Antibody substitutions at a helical site on MazG

A largely helical surface that mixes acidic and basic side chains with nonpolar patches poses a chemical problem: a binder must cover it while compensating polar groups for the water they lose. The target here is the bacterial NTP pyrophosphohydrolase MazG putative catalytic core domain-containing protein, and the binder is an antibody Fv. Every structure and every verdict on binding comes from calculation, not measurement.

Target sequence: MSETTLNEYSFIAEFETTAEQVHDTAKSKGWWESDRCDGELIALAHSELSEMLEALRHMNPPSEHIPEFSGAEEEAADVVIRLMDMSQRRGWRLAEAIVAKMRFNAGREYKHGGKLF

Starting design: VH: EVQLLESGGGLVQPGGSLRLSCAASGFEFILHIMSWVRQAPGKGLEWVSSIYPINGRPYYADSVKGRFTISRDNSKNTLYLQMNSLRAEDTAVYYCARSGGYGTPNPYAMDVWGQGTTVTVSS VL: QAVLTQPASLSASPGASASLTCTLRSGFNVDYHDIYWYQQKPGSPPQYLLRYRSDSDKQQGSGVPSRFSGSKDASANAGILLISGLQSEDEADYYCMIKDTGKFVFGGGTKLTVL

Predicted complex (target, then binder):
């Protein structure tokens, strides 16, 4: 049985706090006045990945909104923000799942992922 | 043995203040969500406030926001509720409750409760 | 409108089953929430009974008899606490709870009488 480290607890706490702030912002802008289906939410995350690919195809220029970062960095951040928002609405323990998956991946045989990871 | 013991209740006039304490023992206090839940005479349970582990992030019910402050002292294994600008509708038994915390199979269930401390707000 | 609605009272006979409902307000979807259940007897603090999200993601409180179980009725947007083989000691108030972001919300409670 693996013992969760203080560093992992700190990551979980801060990730969950950030995700809650993301979701509060989304609610304040009216995005959750009605329930949104999983397919719509997933499609929107895919659209941000498509924008990321488009930025990379065009030499990854600075972001229009946060110009100290590249276009790809902005779109990648948008994907993470969308997943945080969704996780809060769905009651998913996303930060804990990330830690659990990182531990699983660290135990995998080198270059031999018989499972999807 | 896991125990929670509330104290600090009493009779207070409207507009007054009280500070509740909850002494915790038998578990690793810093790793758990700690909550205050109140119950007015003859009424149901009402969540009041929670404080999350590690970063100490507090949350409040709308009915108490701005008047109550939750805090924890991890070195003393003690949870606090500072109640200011008290109103008659704050009259209740105040329970301290512990949840499982992050990294457990059941992080949010309030699985340990104190016996409660009574707050009466009356002229 | 209350986030969680529970009937004020319910009566059932010893040995029978009781089905206690906890209905979520429009804007919440029961499928996406863990439903927590608590029992409270007169003069005592609440005690945690169980959590139900799905048949594969649920948890029984320590020492809680298996005759207590959870389920959901998605068409009614409700969590359900089932108590089978009712005993006189099951006469109590029962509360449901959900977590909404960092906050918790209790239902109004149901008084179960065992006659």
């Amino acid at each position: 049985m693996s013992e969760t480290t203080l560093n992992e607890y700190s990551f979980i706490a801060e990730f969950e706090t950030t995700a809650e702030q993301v979701h509060d912002t989304a609610k304040s802008k009216g995005w959750w006045e009605s329930d949104r289906c999983d397919g719509e939410l997933i499609a929107l995350a895919h659209s941000e990945l498509s924008e990321m690919l488009e930025a990379l195809r065009h030499m990854n220029p600075p972001s229009e909104h946060i110009p100290e970062f590249s276009g790809a960095e902005e779109e990648a951040a948008d994907v993470v923000i969308r997943l945080m928002d969704m996780s809060q609405r769905r009651g998913w323990r996303l930060a804990e799942a990330i830690v659990a998956k990182m531990r699983f991946n660290a135990g995998r045989e080198y270059k031999h992922g018989g499972k999807l990871f | 043995e896991v125990q929670l013991l509330e104290s600090g209740g009493g009779l207070v006039q409207p507009g007054g203040s009280l500070r509740l304490s909850c002494a915790a023992s038998g578990f690793e206090f810093i790793l758990h969500i700690m909550s205050w839940v109140r119950q007015a005479p003859g009424k149901g349970l009402e969540w009041v406030s929670s404080i999350y582990p590690i970063n100490g992030r507090p949350y409040y019910a709308d009915s108490v926001k701005g008047r109550f402050t939750i805090s924890r002292d991890n070195s003393k294994n003690t949870l606090y509720l500072q109640m200011n600008s008290l109103r008659a509708e704050d009259t209740a038994v105040y329970y301290c409750a512990r949840s499982g915390g992050y990294g457990t199979p059941n992080p949010y269930a309030m699985d340990v409760w104190g016996q409660g401390t009574t707050v009466t707000v009356s002229s | 409108q209350a986030v969680l609605t529970q009937p004020a009272s319910l009566s059932a006979s010893p040995g029978a089953s009781a089905s206690l409902t906890c209905t979520l307000r429009s804007g919440f979807n029961v499928d996406y929430h863990d439903i927590y259940w608590y029992q409270q007897k007169p003069g005592s603090p609440p005690q945690y009974l169980l959590r139900y999200r799905s048949d594969s993601d649920k948890q029984q409180g320590s020492g809680v008899p298996s005759r207590f179980s959870g389920s959901k009725d998605a068409s009614a947007n409700a969590g359900i606490l089932l108590i089978s083989g009712l005993q006189s000691e099951d006469e109590a108030d029962y509360y449901c709870m959900i977590k909404d972001t960092g906050k918790f919300v209790f239902g109004g409670g149901t008084k179960l009488t065992v006659l």

H: and L: mark the antibody's heavy and light chains, and unprefixed residues belong to the target. Numbering is sequential along each chain. Each design is compared with the working design, the best so far, which is initially the starting design.

Problem: H:Asn55 in CDR-H2 hydrogen-bonds to Glu14 and Thr17 and rests against Glu14. What does H:Asn55→His do?

Solution: Predicted affinity falls sharply. No reliable pose emerges, but the larger ring may not reproduce the amide's bonding geometry.

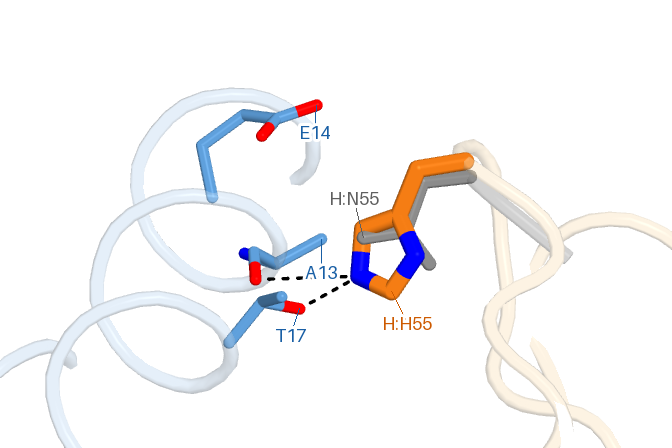
H:Asn55→His is shown with the old side chain gray, the new one orange, and target residues Ala13, Glu14 and Thr17 blue. Throughout, dashed lines are the polar contacts of just the one model drawn; the discussion ignores those that don't recur across predictions.

Problem: L:Tyr32 in CDR-L1 lies against Arg90. How does L:Tyr32→Phe fare?

Solution: Predicted binding is essentially unchanged, and the working design keeps tyrosine. Phenylalanine still meets Arg90, suggesting that the hydroxyl is dispensable here.

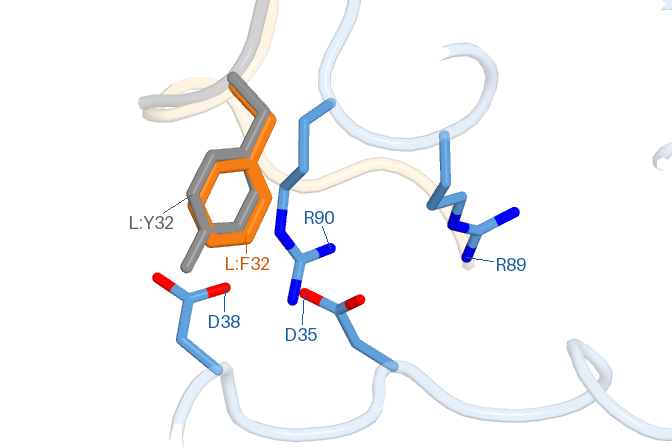
L:Tyr32→Phe is shown with Asp35, Asp38, Arg89 and Arg90.

Problem: What follows when L:Tyr32→Ser puts a small polar side chain in place of the ring touching Arg90?

Solution: The result is a large predicted loss. The pose is uncertain, but serine is probably too short to replace the ring's packing.

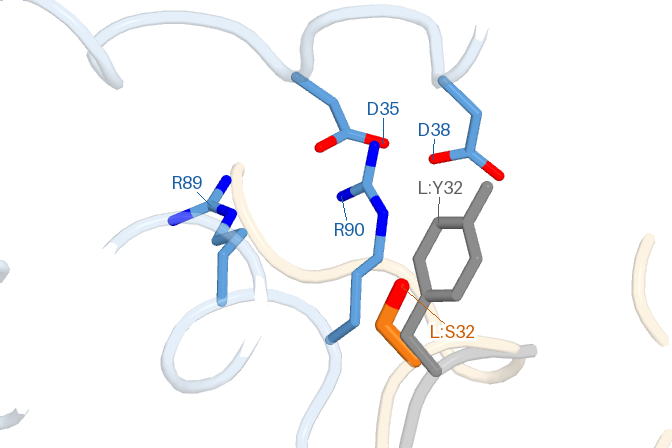
L:Tyr32→Ser appears with Asp35, Asp38, Arg89 and Arg90.

Problem: H:Pro107 in CDR-H3 contacts Arg93, and L:Arg53 in CDR-L2 hydrogen-bonds to the Arg90 backbone. How do H:Pro107→Tyr and L:Arg53→Lys fare together?

Solution: The calculation strongly disfavors the pair and gives no dependable pose. Tyrosine may disturb the loop, or lysine may miss the backbone, but their effects cannot be separated.

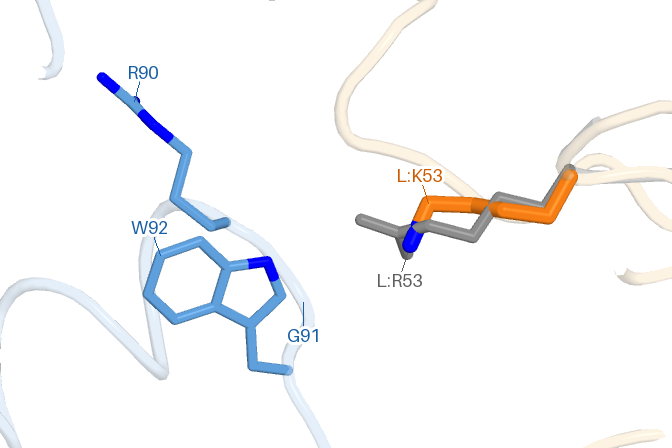
L:Arg53→Lys is overlaid on the earlier design's pose with Arg90, Gly91 and Trp92.

Problem: L:Tyr32→Lys exchanges the ring beside Arg90 for a flexible, positive side chain. What happens?

Solution: This is predicted to weaken binding greatly. Its contacts are uncertain, though lost ring packing and repulsion from Arg90 are plausible causes.

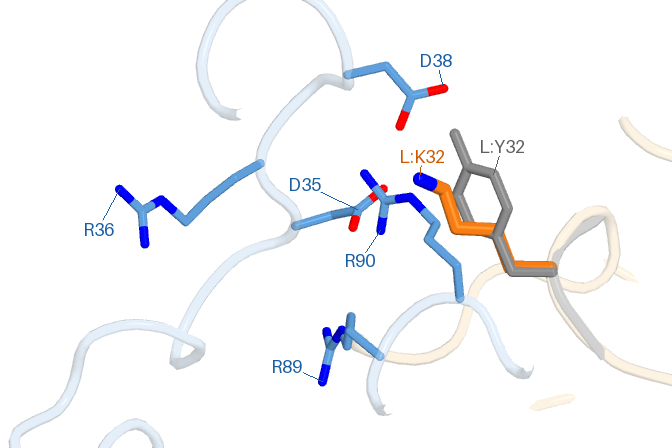
L:Tyr32→Lys is overlaid on the earlier design's pose with Asp35, Arg36, Asp38, Arg89 and Arg90.

Problem: L:Asn29 in CDR-L1 grazes Asp35, while L:Arg53 bonds to the Arg90 backbone. What comes of L:Asn29→Tyr with L:Arg53→Gln?

Solution: The design comes out behind in the prediction, without a trustworthy pose. Both designs replacing L:Arg53 lose ground, hinting that its backbone bond matters, but neither isolates it.

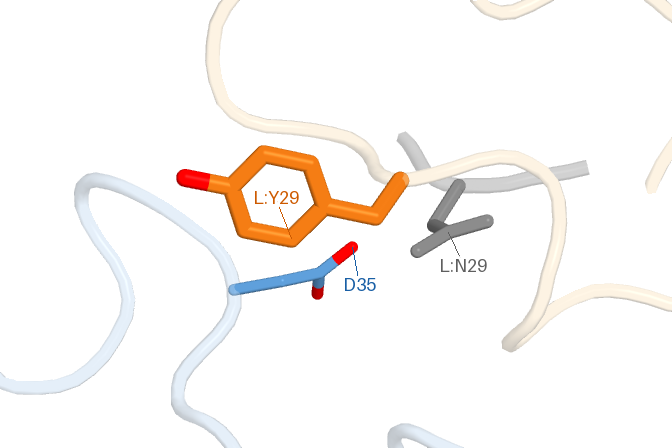
L:Asn29→Tyr is shown with Asp35.

Problem: H:Asn55→Lys places a positive charge where the amide bonds to Glu14 and Thr17. How does the prediction respond?

Solution: Predicted affinity drops steeply despite the nearby acid, and the complex cannot be placed reliably. As with histidine, a larger side chain may not fit where the compact amide does.

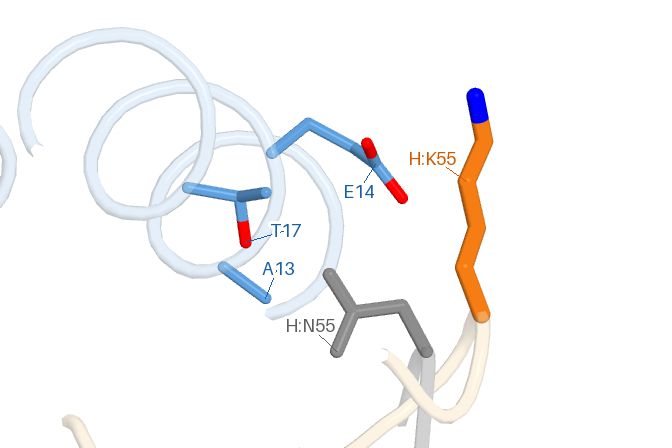
H:Asn55→Lys appears with Ala13, Glu14 and Thr17.

Problem: H:Tyr59 in CDR-H2 hydrogen-bonds to Glu20. What is the effect of H:Tyr59→Phe?

Solution: The substitution is predicted to weaken binding. The pose is unresolved, but removing the hydroxyl that bonds to the carboxylate is the likely cost.

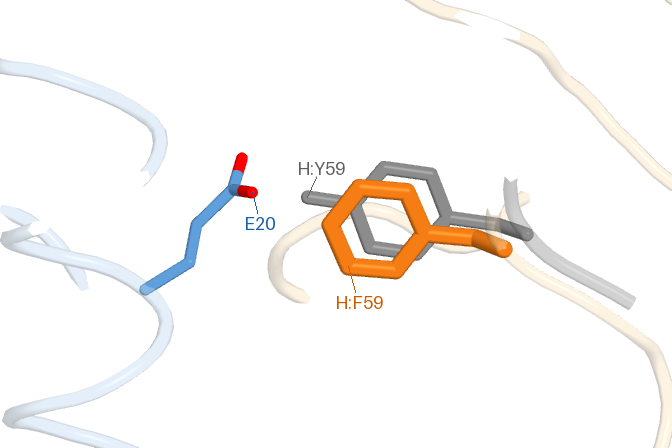
H:Tyr59→Phe is shown with Glu20.

Problem: How does L:Tyr32→Gln fare, with a neutral amide replacing the ring against Arg90?

Solution: It comes out far behind in the prediction, with no secure pose. Of the replacements here, only phenylalanine holds level, which points to a need for an aromatic face.

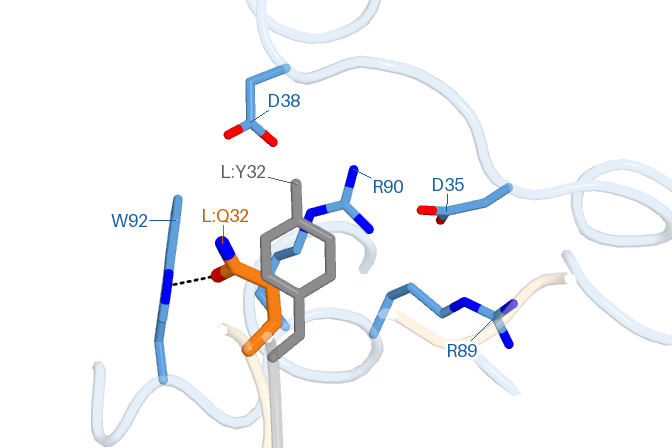
L:Tyr32→Gln appears with Asp35, Asp38, Arg89, Arg90 and Trp92.

Problem: H:Arg57 in CDR-H2 touches Thr17 and forms a salt bridge with Glu20. What does H:Arg57→Tyr do?

Solution: Predicted affinity rises, and this becomes the working design. The tyrosine lies against Thr17 and Gln21 and hydrogen-bonds to Gln21. H:Tyr52 now contacts Thr17 and bonds to Glu20. H:Tyr102 gains a backbone hydrogen bond to Tyr9, while H:Pro105 loses its own to Arg93. Broader packing along the helix, with a new partner for Glu20, probably outweighs the lost salt bridge.

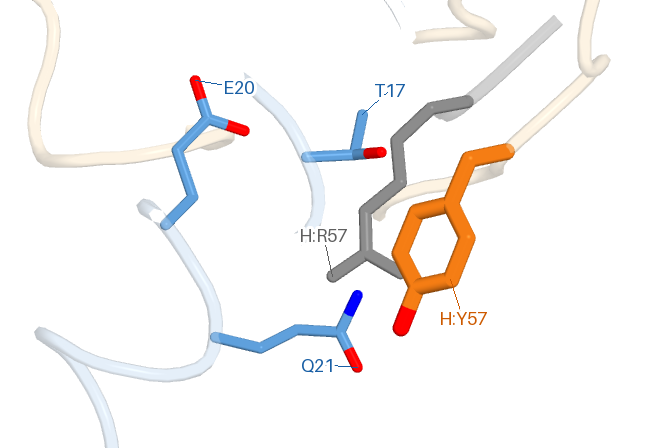
H:Arg57→Tyr is shown with Thr17, Glu20 and Gln21.

Problem: L:Lys103 in CDR-L3 makes no consistent target contact. What follows from L:Lys103→Tyr?

Solution: A large predicted gain follows, and the substitution joins H:Tyr57 in the working design. The ring only brushes Asp24, and the H:Pro105 backbone bond to Arg93 returns. These modest changes do not explain the size of the gain.

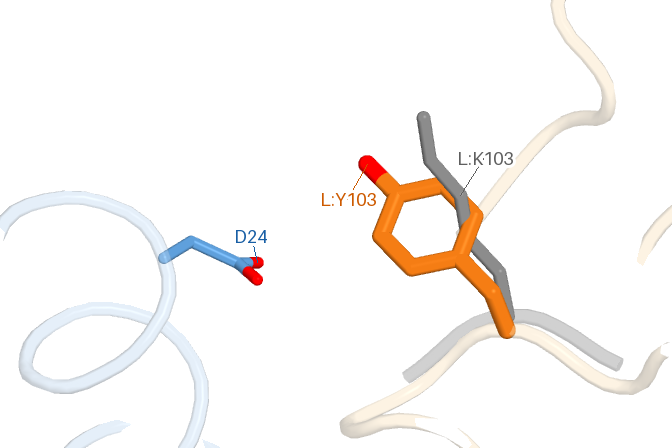
L:Lys103→Tyr appears with Asp24.

Problem: H:Tyr52 in CDR-H2 rests on Thr17 and hydrogen-bonds to Glu20. How does H:Tyr52→Ser compare?

Solution: It is disfavored by the calculation. Serine scarcely reaches Thr17 and makes no bond to Glu20, and H:Tyr57 loses its bond to Gln21. New packing of H:Ile54 on Ala13 and H:Tyr102 on Glu16 apparently cannot make up for tyrosine's reach.

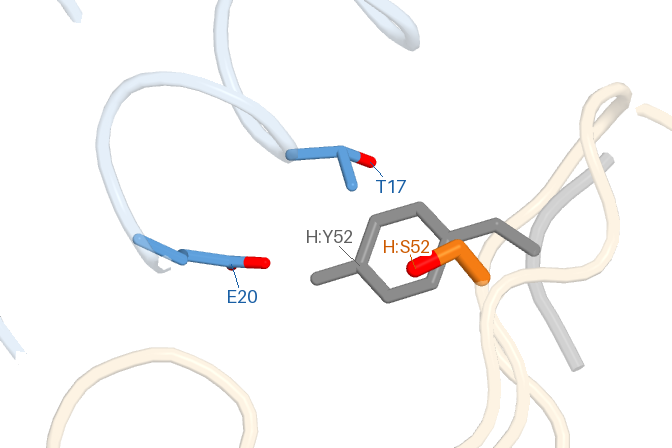
H:Tyr52→Ser is shown with Thr17 and Glu20.

Problem: H:Tyr52 engages Thr17 and Glu20. H:Tyr102 in CDR-H3 nestles among Tyr9, Ile12, Ala13 and Glu96, with a backbone hydrogen bond to Tyr9. What do H:Tyr52→Arg and H:Tyr102→Phe do together?

Solution: Predicted affinity falls a long way. The arginine forms salt bridges with Glu16 and Glu20, and the phenylalanine retains packing with Tyr9, Ile12 and Ala13 but loses Glu96 and the Tyr9 bond. Hydrogen bonds appear from H:Tyr108 to Glu16, L:Gly27 to Arg89 and L:Asn29 to Asp35. However, the backbone bonds of H:Gly103 to Glu96 and H:Pro105 to Arg93 vanish, as does H:Pro107 packing on Arg93. This loosening of CDR-H3 may outweigh the additions, though neither substitution can be blamed alone.

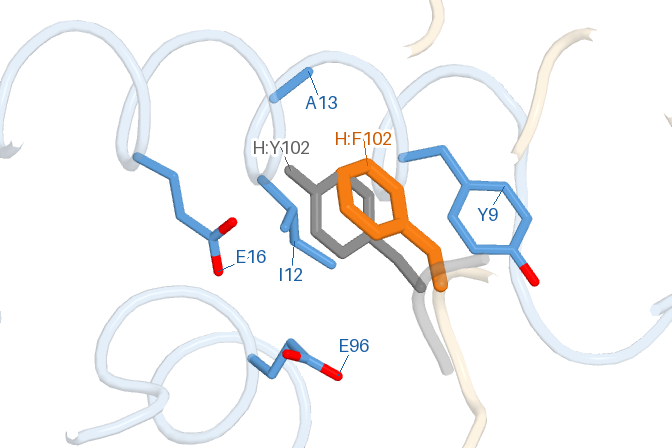
H:Tyr102→Phe appears with Tyr9, Ile12, Ala13, Glu16 and Glu96.

Problem: In the current working design, L:Tyr32 touches Asp35 and Arg90 and hydrogen-bonds to Asp35. What does L:Tyr32→Gln do in this setting?

Solution: It again brings a large predicted loss. Glutamine bonds to Asp35 and Arg90 and still contacts Arg90, while L:Arg53 loses a bond to the Gly91 backbone. Polar contacts seem a poor replacement for the broad ring.

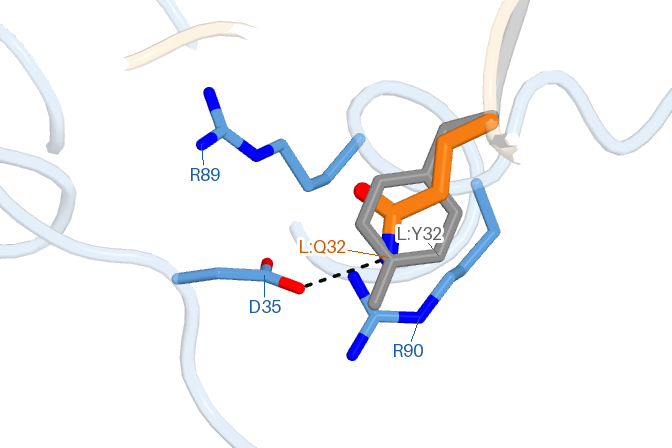
L:Tyr32→Gln is shown with Asp35, Arg89 and Arg90.

Problem: In CDR-H3, H:Gly101 has no lasting target contact, and H:Gly103 bonds through its backbone to Glu96. How do H:Gly101→Pro and H:Gly103→Asn fare together?

Solution: The pair is favored by the calculation and enters the working design. Proline meets Tyr9, and asparagine hydrogen-bonds to Thr4 while preserving the backbone bond to Glu96. H:Tyr102 gains contact with Glu16, and H:Pro105 loses its bond to Arg93. Added contacts and a less flexible loop may both help, but the credit cannot be divided.

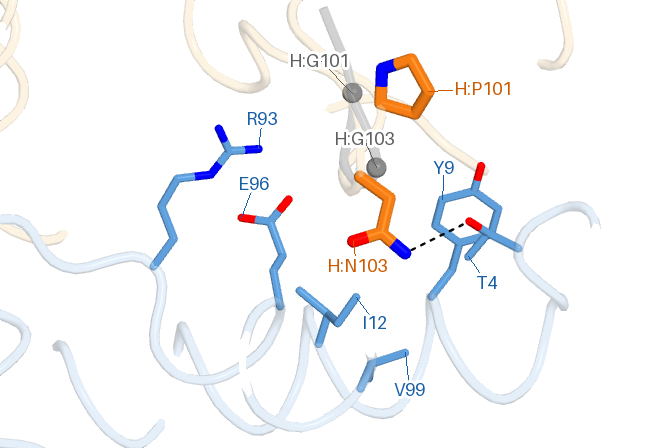
H:Gly101→Pro and H:Gly103→Asn appear with Thr4, Tyr9, Ile12, Arg93, Glu96 and Val99.

The best design overall carries H:Arg57→Tyr, H:Gly101→Pro, H:Gly103→Asn and L:Lys103→Tyr. It comes out far ahead of the start in the prediction, with a confidently modelled interface.

Final design: VH: EVQLLESGGGLVQPGGSLRLSCAASGFEFILHIMSWVRQAPGKGLEWVSSIYPINGYPYYADSVKGRFTISRDNSKNTLYLQMNSLRAEDTAVYYCARSGPYNTPNPYAMDVWGQGTTVTVSS VL: QAVLTQPASLSASPGASASLTCTLRSGFNVDYHDIYWYQQKPGSPPQYLLRYRSDSDKQQGSGVPSRFSGSKDASANAGILLISGLQSEDEADYYCMIKDTGYFVFGGGTKLTVL

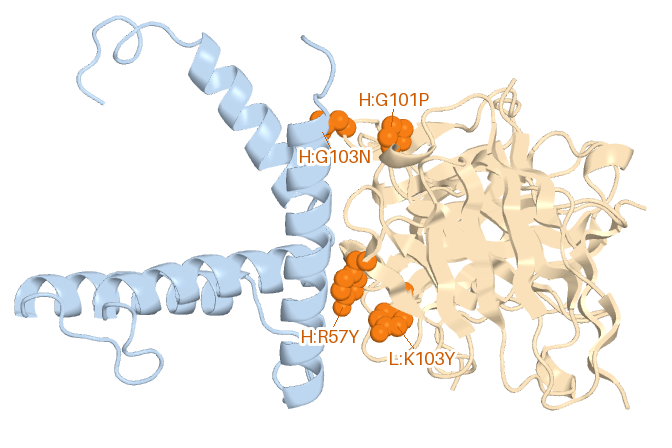
The whole final complex shows the target in pale blue and the binder in pale orange, with side chains that differ from the start as orange spheres.

Against this target, the predictions favor tyrosines at H:52, H:57 and H:59, which together cover Thr17, Glu20 and Gln21 with ring packing and hydrogen bonds, and a compact asparagine at H:55. H:Leu31, H:Ile54, H:Pro101 and H:Tyr102 supply nonpolar surface around Tyr9. CDR-H3 also holds Glu96 and Arg93 through backbone bonds, with proline at H:101 and asparagine at H:103 favored as a pair.

On the light chain, they favor an aromatic ring at L:32 against Arg90 and tyrosine over lysine at L:103, for reasons the contacts leave open. In the final model, L:Arg53 bonds to the backbone of Arg90 and Gly91, L:Thr101 bonds to Asp24, and salt bridges join L:Lys99 to Glu20 and L:Asp100 to Lys27. The predictions argue against nonaromatic residues at L:32, histidine or lysine at H:55, shrinking H:Tyr52, removing the H:Tyr59 hydroxyl, and adding salt bridges at the expense of CDR-H3 contacts.